# Shaping a nanobody against a Methanohalophilus TPR protein

A tryptophan in a target loop, with greasy residues on one side and acidic ones on the other, is the landmark of this site. The target is a TPR repeat-containing protein from Methanohalophilus, and the binder is a 119-residue nanobody. All structures here are computed, and each verdict reflects a predicted interface rather than a measured affinity.

Target sequence: MEGMAAEKWFQLGFHAEYPEDKIRCYSRVLEVEKDSLIWDNEAIALVWTNKGIAHSDLTEYQEAIRCFDHALELDGNNPDIWYNRGIVYS

Starting nanobody: QVKLQESGGGLVQPGGSLRLSCASSVPLSGFRSMGWYRQAPGKQRELVAGIFRDGSTNYADSVKGRFTISRDDAKNTVFLQMNSLTTEDTAVYYCNAMLIEGEEVLFYWGQGTQVTVSS

The predicted pose of the binder on its target:
């Protein structure tokens, strides 16, 4: 898999209409982006965050939290990630 | 509109050197990373080198020790110094930049510059 595959999967996920499709696409980004020559930790954290939001939209709250926790490991001072995680508990 | 323009490609002998430039229409500080990709005839585009906002760099195994990526923020330009070239380095080289905007990761590409390594 090339780094170009991660970019294509991200775009498919971002524009997908349904949360299930978003999750599939973002999961593919996270699988194929193994070398972050140009994908820095904040970009990868954004993928985890978007996947978590999609899980939350499906009311899959435990998985959403796992996704947000992955994002926080990469970008732990990002208030938007903490905000999204907090919404799950409300 | 972000525009990237590569230059510096050409024909070179094996063992020779080339320096590629990628000029950006906007300051480099807005990008999270920039990089060089290459595509040989009949092959998929592959990553060659990347440079992040903090100045850290990464390289594909096939070019480590031979290629150096660098940036000059004052000139809005990223460089790829290519040394000890072989025929396997023959490809079109593309500059790339990554930006985050809201919930979206955006990629910008140049048009490419041809590098040909031949006797």
């Amino acid at each position: 898999m090339e780094g170009m595959a991660a970019e294509k999967w991200f775009q498919l996920g971002f524009h997908a209409e349904y949360p299930e499709d978003k999750i599939r696409c973002y999961s593919r980004v996270l699988e194929v982006e193994k070398d972050s020559l140009i994908w820095d930790n904040e970009a990868i954290a954004l993928v985890w965050t978007n996947k978590g939001i999609a899980h939350s939209d499906l009311t899959e709250y435990q998985e959403a939290i796992r996704c947000f926790d992955h994002a926080l490991e990469l970008d732990g001072n990002n208030p938007d990630i903490w905000y999204n995680r907090g919404i799950v508990y409300s | 509109q972000v525009k990237l323009q590569e230059s510096g490609g050409g024909l070179v002998q094996p063992g020779g050197s080339l320096r590629l430039s990628c000029a950006s229409s906007v300051p480099l500080s807005g990008f999270r990373s920039m990089g060089w990709y290459r595509q040989a005839p009949g092959k998929q585009r592959e990553l060659v080198a990347g440079i992040f906002r903090d100045g850290s760099t990464n390289y594909a195994d096939s070019v480590k020790g031979r290629f150096t990526i660098s940036r000059d923020d004052a000139k809005n330009t990223v460089f790829l110094q290519m040394n000890s070239l072989t025929t396997e380095d023959t490809a079109v080289y593309y500059c790339n930049a990554m930006l985050i905007e809201g919930e979206e990761v955006l990629f910008y590409w140049g048009q490419g510059t041809q590098v040909t390594v031949s006797s």

Numbering runs sequentially along each chain, not by an antibody scheme. Changes are always in the binder, and each candidate is built on and compared with the current lead, initially the starting nanobody.

## 1. R32T + E104V

This pair is predicted to impair binding severely. In the lead, CDR1 Arg32 forms salt bridges with target Asp40 and Glu42, while CDR3 Glu104 rests against target Phe14. Threonine cannot supply that charge pairing, but the candidate has no reliable pose to show which change matters.

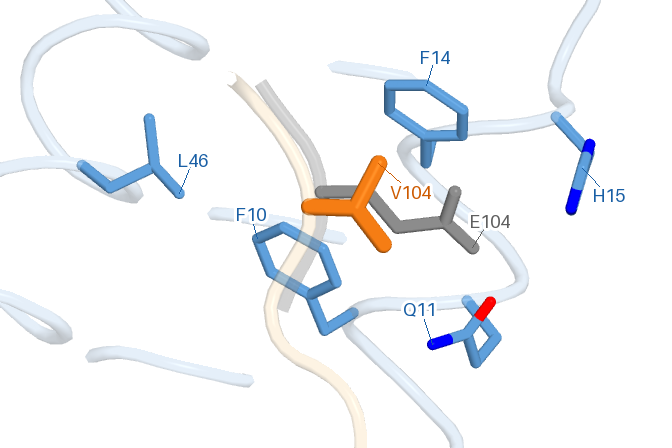
E104V near target Phe10, Gln11 and Phe14, with the old side chain gray, the new one orange and target residues blue. The close-ups each come from a single predicted structure, whose polar contacts are dashed; the text goes by what most predictions agree on, which may be fewer bonds.

## 2. S33F

S33F is predicted to diminish binding sharply. CDR1 Ser33 hydrogen-bonds to the backbone of target Ile38. Phenylalanine removes the hydroxyl and adds bulk, probably too much so close to the loop, and no dependable pose emerges.

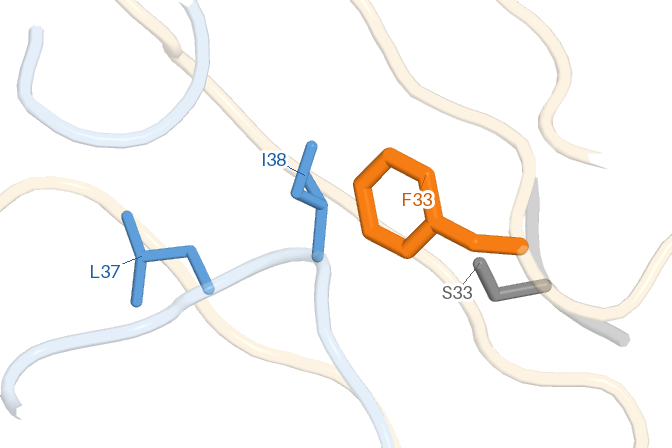
S33F beside target Leu37 and Ile38.

## 3. R32Q + M98L + E104D + F107D

Together, these changes are predicted to impair binding heavily. Besides altering positions 32 and 104, they replace CDR3 Met98, which touches target Ala43, and Phe107, which lies against target Glu7, Ile38 and Trp39. Aspartate beside Glu7 could be repulsive, though the unresolved pose leaves the cause open.

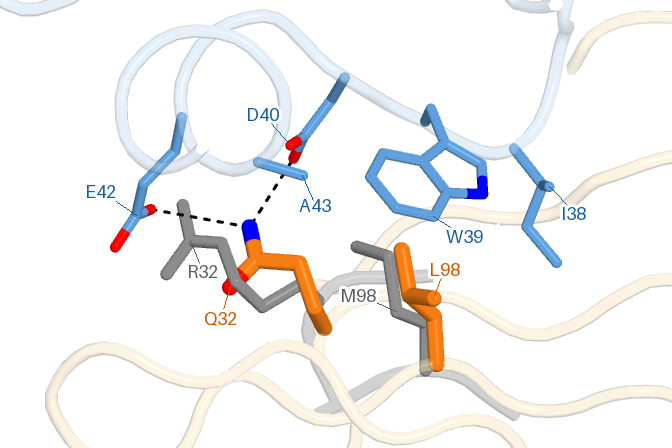
M98L and R32Q near target Trp39, Asp40, Glu42 and Ala43.

## 4. N58Y

N58Y is predicted to leave binding about the same, so it is not kept. Asparagine and tyrosine at this CDR2 position both touch target Leu37. The ring finds no new partner, while binder Tyr37 loses target Met4 and binder Phe52 loses target Trp39.

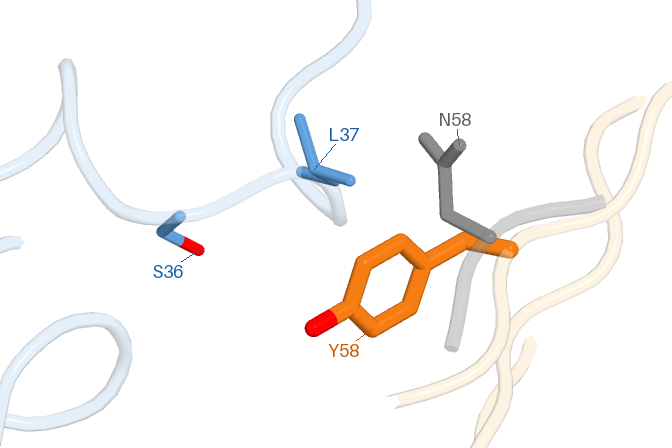
N58Y beside target Ser36 and Leu37.

## 5. R32L + G102N

The combination is predicted to diminish binding. Leu32 still meets target Asp40 and Glu42 and adds Ala43, but offers the acids no salt bridges, a plausible cost. CDR3 position 102 stays peripheral, grazing target Phe14 instead of Leu46. Binder Glu103 also loses its backbone hydrogen bond to target Asn50.

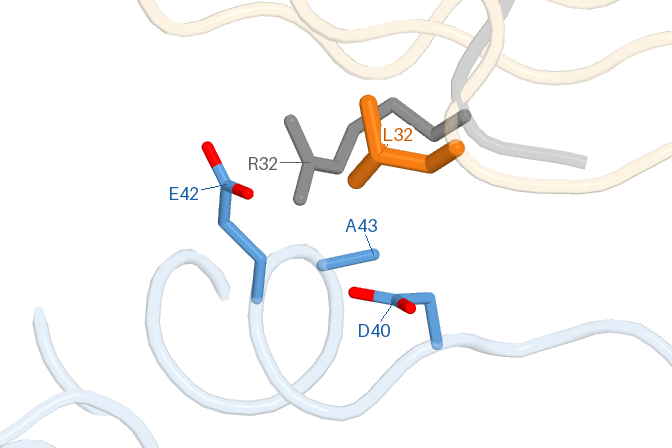
R32L against target Asp40, Glu42 and Ala43.

## 6. V105I

V105I is predicted to improve binding and becomes the current lead. CDR3 Val105 contacts target Phe10 and Trp39, and its backbone hydrogen-bonds to Gln11. Isoleucine preserves all this and also reaches Ala43 and Leu46. Its extra carbon apparently fills the hydrophobic patch more completely.

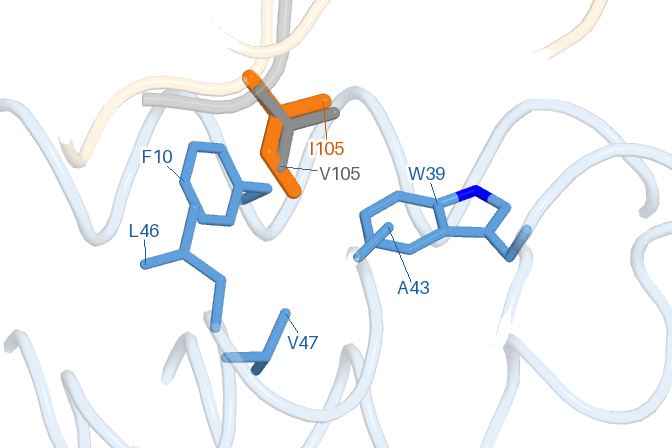
V105I among target Phe10, Trp39, Ala43 and Leu46.

## 7. I100Y + F107L

A large drop in binding is predicted for this pair. In the lead, CDR3 Ile100 sits against target Glu42 and Ala43, and Phe107 against Glu7 and Trp39. Tyrosine might crowd its spot, or leucine might replace the ring poorly, but the pose is too uncertain to tell.

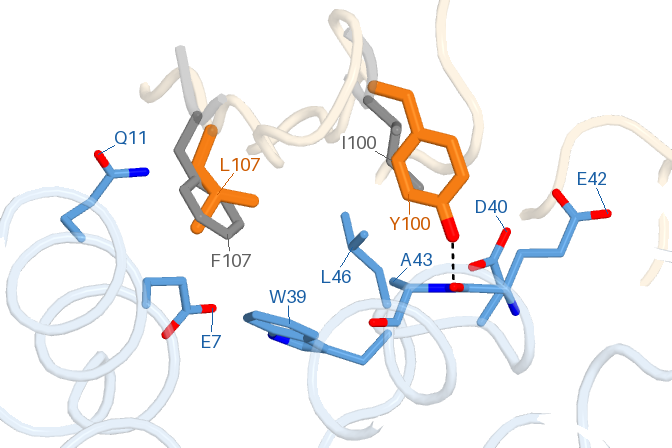
I100Y and F107L near target Glu7, Trp39, Glu42 and Ala43.

## 8. E104D + F107Y

These changes are predicted to impair binding. Asp104 keeps target Phe14 and gains a hydrogen bond to Gln11, while Tyr107 adds contact with Ile38 and a hydrogen bond to Trp39. However, binder Met98 loses target Ile38 and Trp39, and Arg32 fits less closely against Asp40. The new bonds may not repay the lost packing.

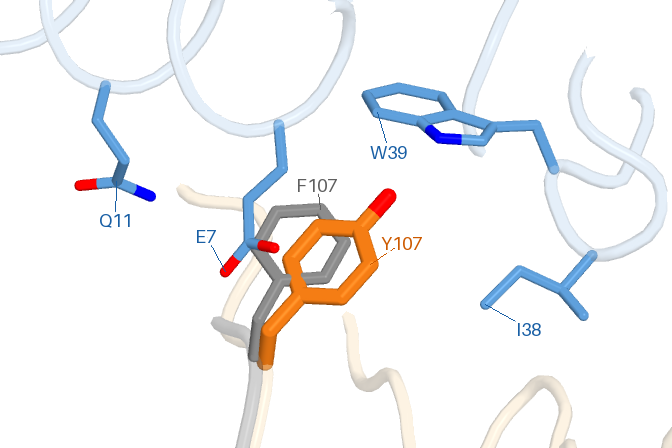
F107Y beside target Glu7, Gln11, Ile38 and Trp39.

## 9. E104R + F107Y

This version is predicted to diminish binding drastically, and it yields no trustworthy pose. It differs from the previous candidate only at position 104, next to target Phe14. Alongside Tyr107, then, long, positive arginine seems less suitable there than short, acidic aspartate.

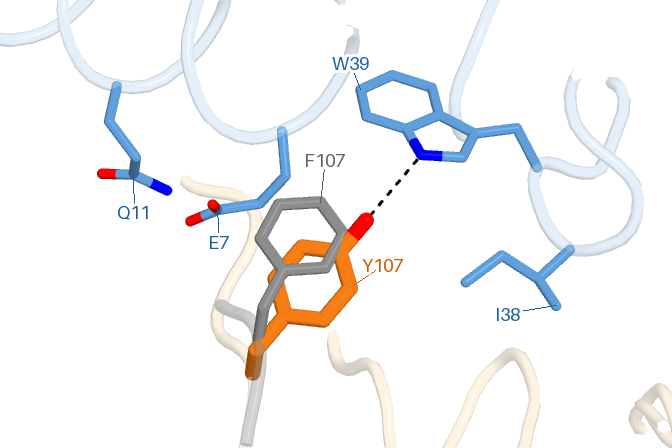
F107Y near target Glu7, Gln11, Ile38 and Trp39.

## 10. F52V + N96G + E103S + I105V

Predicted binding hardly moves with this set, and the lead stays. In CDR2, Val52 only brushes target Asp40, where phenylalanine covered Ile38, Trp39 and Asp40. In CDR3, Gly96 drops a marginal Ile38 contact, Ser103 keeps the backbone bond to Asn50, and Val105 gives up Ala43, Leu46 and the Gln11 bond. The contacts do not explain why these losses cost so little.

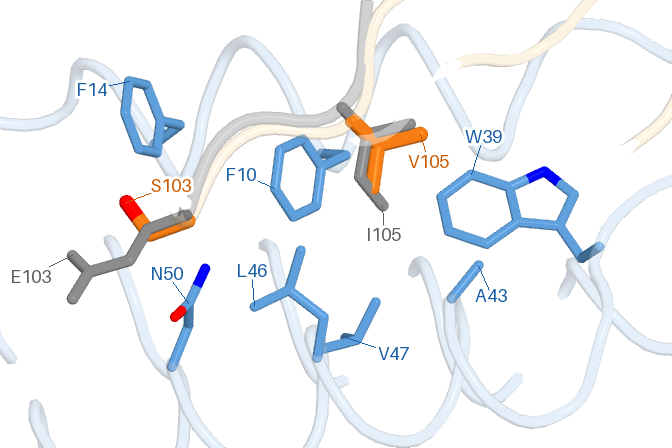
I105V and E103S near target Phe10, Trp39, Leu46 and Asn50.

## 11. N58L + M98L + I100V + E103Y

This set is predicted to boost binding, and all of it enters the current lead. Tyr103 retains the backbone bond to target Asn50, lies along Leu46, Thr49 and Ile53, and hydrogen-bonds to Asn84. A ring with a polar tip suits that mixed surface, although its contribution is not isolated.

Leu58 adds target Ser36 to its Leu37 contact, whereas Leu98 and Val100 touch less than their predecessors. Binder Trp109 takes over from Tyr37 in hydrogen-bonding to target Glu7.

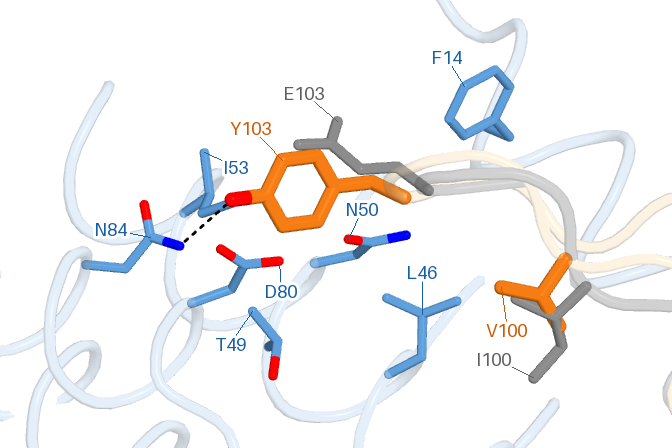
E103Y and I100V near target Leu46, Thr49, Asn50, Ile53 and Asn84.

## 12. S33T + I51F + L58H + F107Q

The group is predicted to impair binding greatly. Thr33 loses serine's hydrogen bond to the target backbone, which in this lead is at Leu37. CDR2 Phe51 makes no stable contact where isoleucine grazed Leu37, His58 loses Ser36, and Gln107 loses Gln11 and Trp39. Several losses around the target loop probably add up.

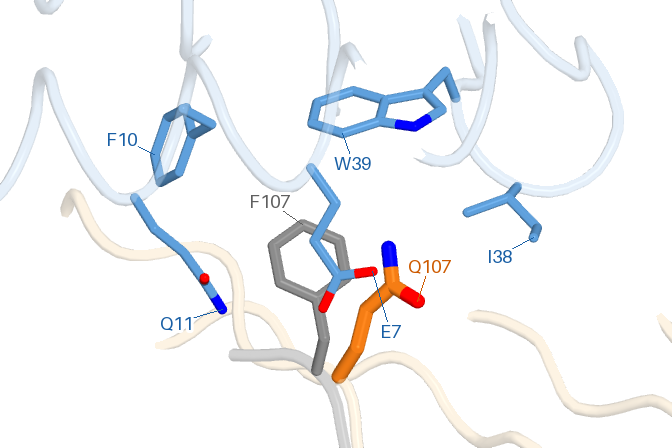
F107Q near target Glu7, Gln11, Ile38 and Trp39.

## 13. S33D

On its own, S33D is predicted to diminish binding steeply, leaving no credible pose. Aspartate replaces the hydroxyl that bonds to the target loop with a negative charge near target Asp40. With phenylalanine and threonine also appearing in poor candidates, the site seems to need serine's particular size and bonding geometry.

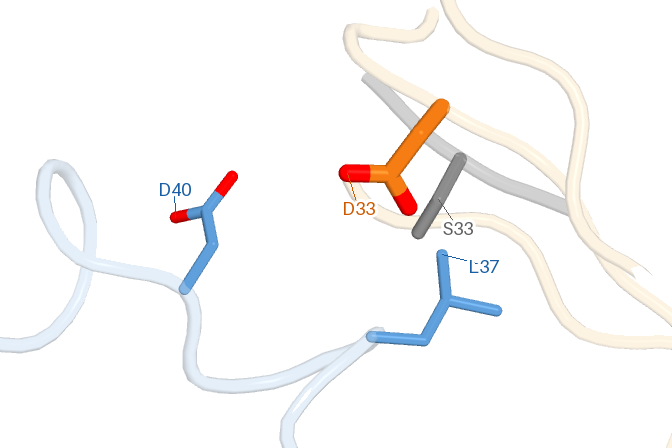
S33D near target Leu37 and Asp40.

## 14. F52M

F52M is predicted to have little effect on binding and is not adopted. Methionine keeps phenylalanine's contact with target Leu37 and adds Asp40. As the valine candidate also suggested, an aromatic ring appears dispensable here.

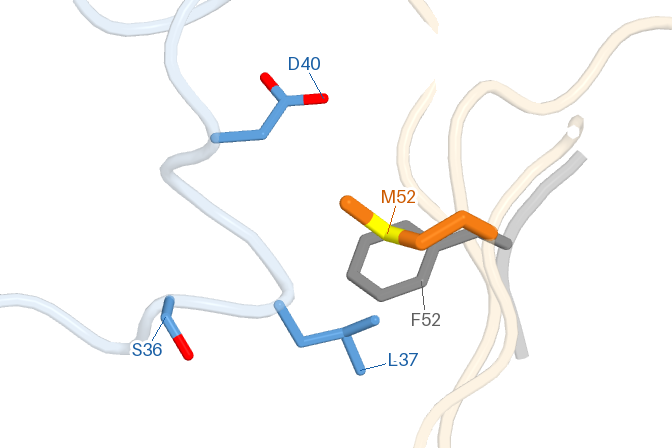
F52M beside target Ser36, Leu37 and Asp40.

## 15. G35L

G35L is predicted to impair binding. CDR1 Gly35 skims target Leu37, and leucine merely skims Ile38, so the contacts offer little explanation. The added bulk may disturb the nanobody's own packing.

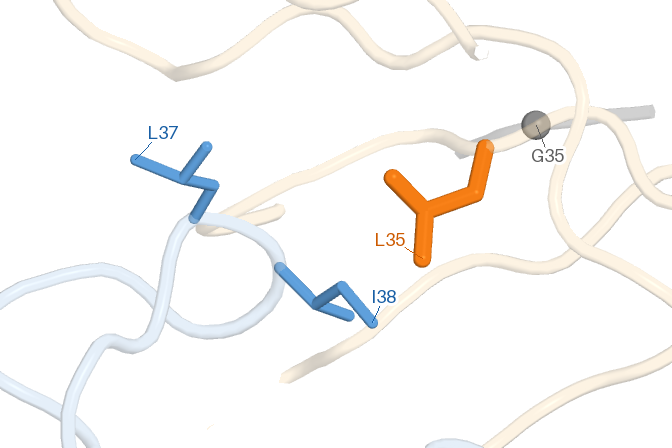
G35L near target Leu37 and Ile38.

## 16. Y103R

With Y103R, predicted binding is essentially unchanged, so tyrosine stays. Arginine keeps target Leu46, Ile53 and the backbone bond to Asn50, but gives up Thr49 and Asn84 while forming a salt bridge with Asp80. Its long stem and charged tip seem a fair substitute for tyrosine's ring and hydroxyl.

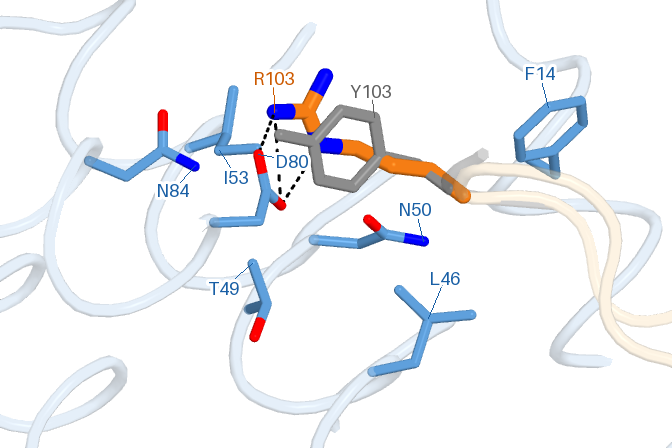
Y103R near target Leu46, Asn50, Ile53, Asp80 and Asn84.

## 17. R32N + E104N

This pair is predicted to boost binding substantially and becomes the current lead. Asn32 hydrogen-bonds to target Asp40 and Glu42 in place of arginine's salt bridges. Binder Arg53, in CDR2, now pairs with Glu42, and Val100 settles against Glu42 and Ala43. The shorter residue may make room for these neighbors. Asn104 keeps target Phe14 while shedding a negative charge near an acidic target, so either change could contribute.

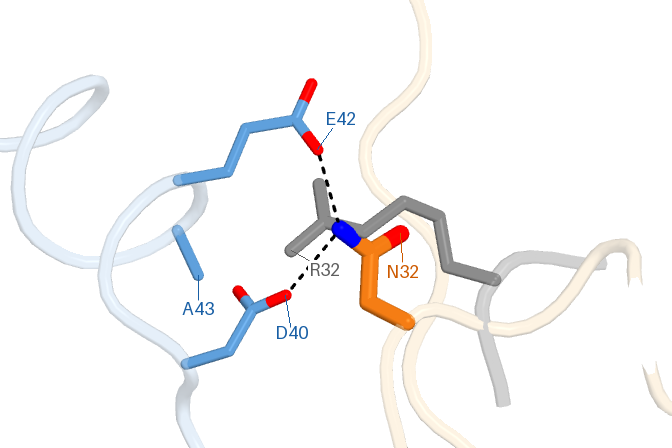
R32N beside target Asp40, Glu42 and Ala43.

## 18. N32R + F52Y

These changes are predicted to diminish binding markedly. Arg32 regains its salt bridges with target Asp40 and Glu42, but binder Arg53 and Val100 both lose Glu42, consistent with competition for that spot. Tyr52 shifts from target Ile38 to Leu37 and framework Leu47 loses Ile38, so arginine cannot be blamed alone.

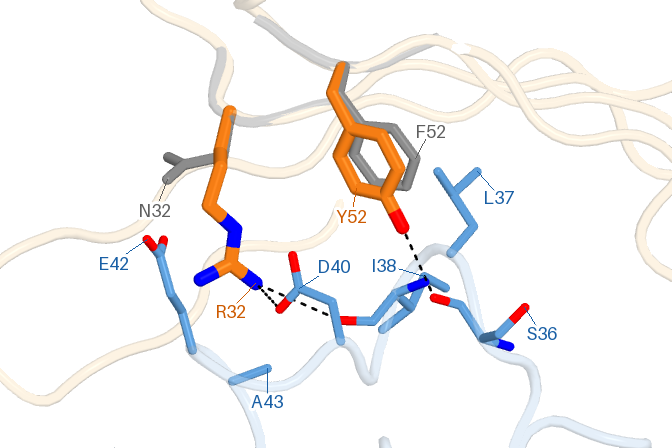
F52Y and N32R near target Leu37, Ile38, Asp40 and Glu42, with the old binder overlaid on the new pose.

## What the predictions favor

Candidate 17 is the best overall, carrying R32N + N58L + M98L + I100V + E103Y + E104N + V105I. It has a confidently modelled interface and is predicted to improve binding greatly over the start.

Final nanobody: QVKLQESGGGLVQPGGSLRLSCASSVPLSGFNSMGWYRQAPGKQRELVAGIFRDGSTLYADSVKGRFTISRDDAKNTVFLQMNSLTTEDTAVYYCNALLVEGYNILFYWGQGTQVTVSS

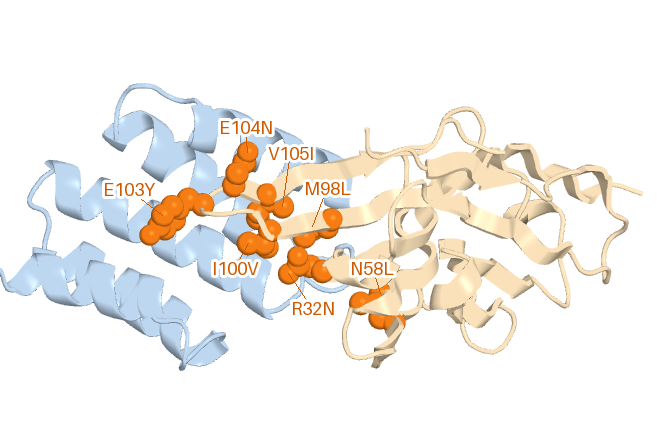
The whole final complex, with the target pale blue, the binder pale orange and side chains that differ from the start as orange spheres.

The predictions favor hydrophobic coverage around target Trp39, supplied by binder Leu98, Ile105 and Phe107. Isoleucine at 105 has the clearest individual support, reaching target Phe10, Ala43 and Leu46 as well. Framework Leu47 covers target Leu37 and Ile38, while Trp109 meets Met4 and Glu7.

Position 103 suits a sizable side chain with a polar end, such as tyrosine or arginine, lying along target Leu46 and Ile53. At target Asp40 and Glu42, the favored arrangement is a compact hydrogen-bond donor at 32 with Arg53 supplying the charge, seen together with a neutral Asn104 against target Phe14. Positions 52 and 58 appear more tolerant.

The predictions argue against replacing Ser33 or putting bulk at Gly35. Phe107 is also best kept, since every replacement appears in a poorer candidate, though always alongside other changes.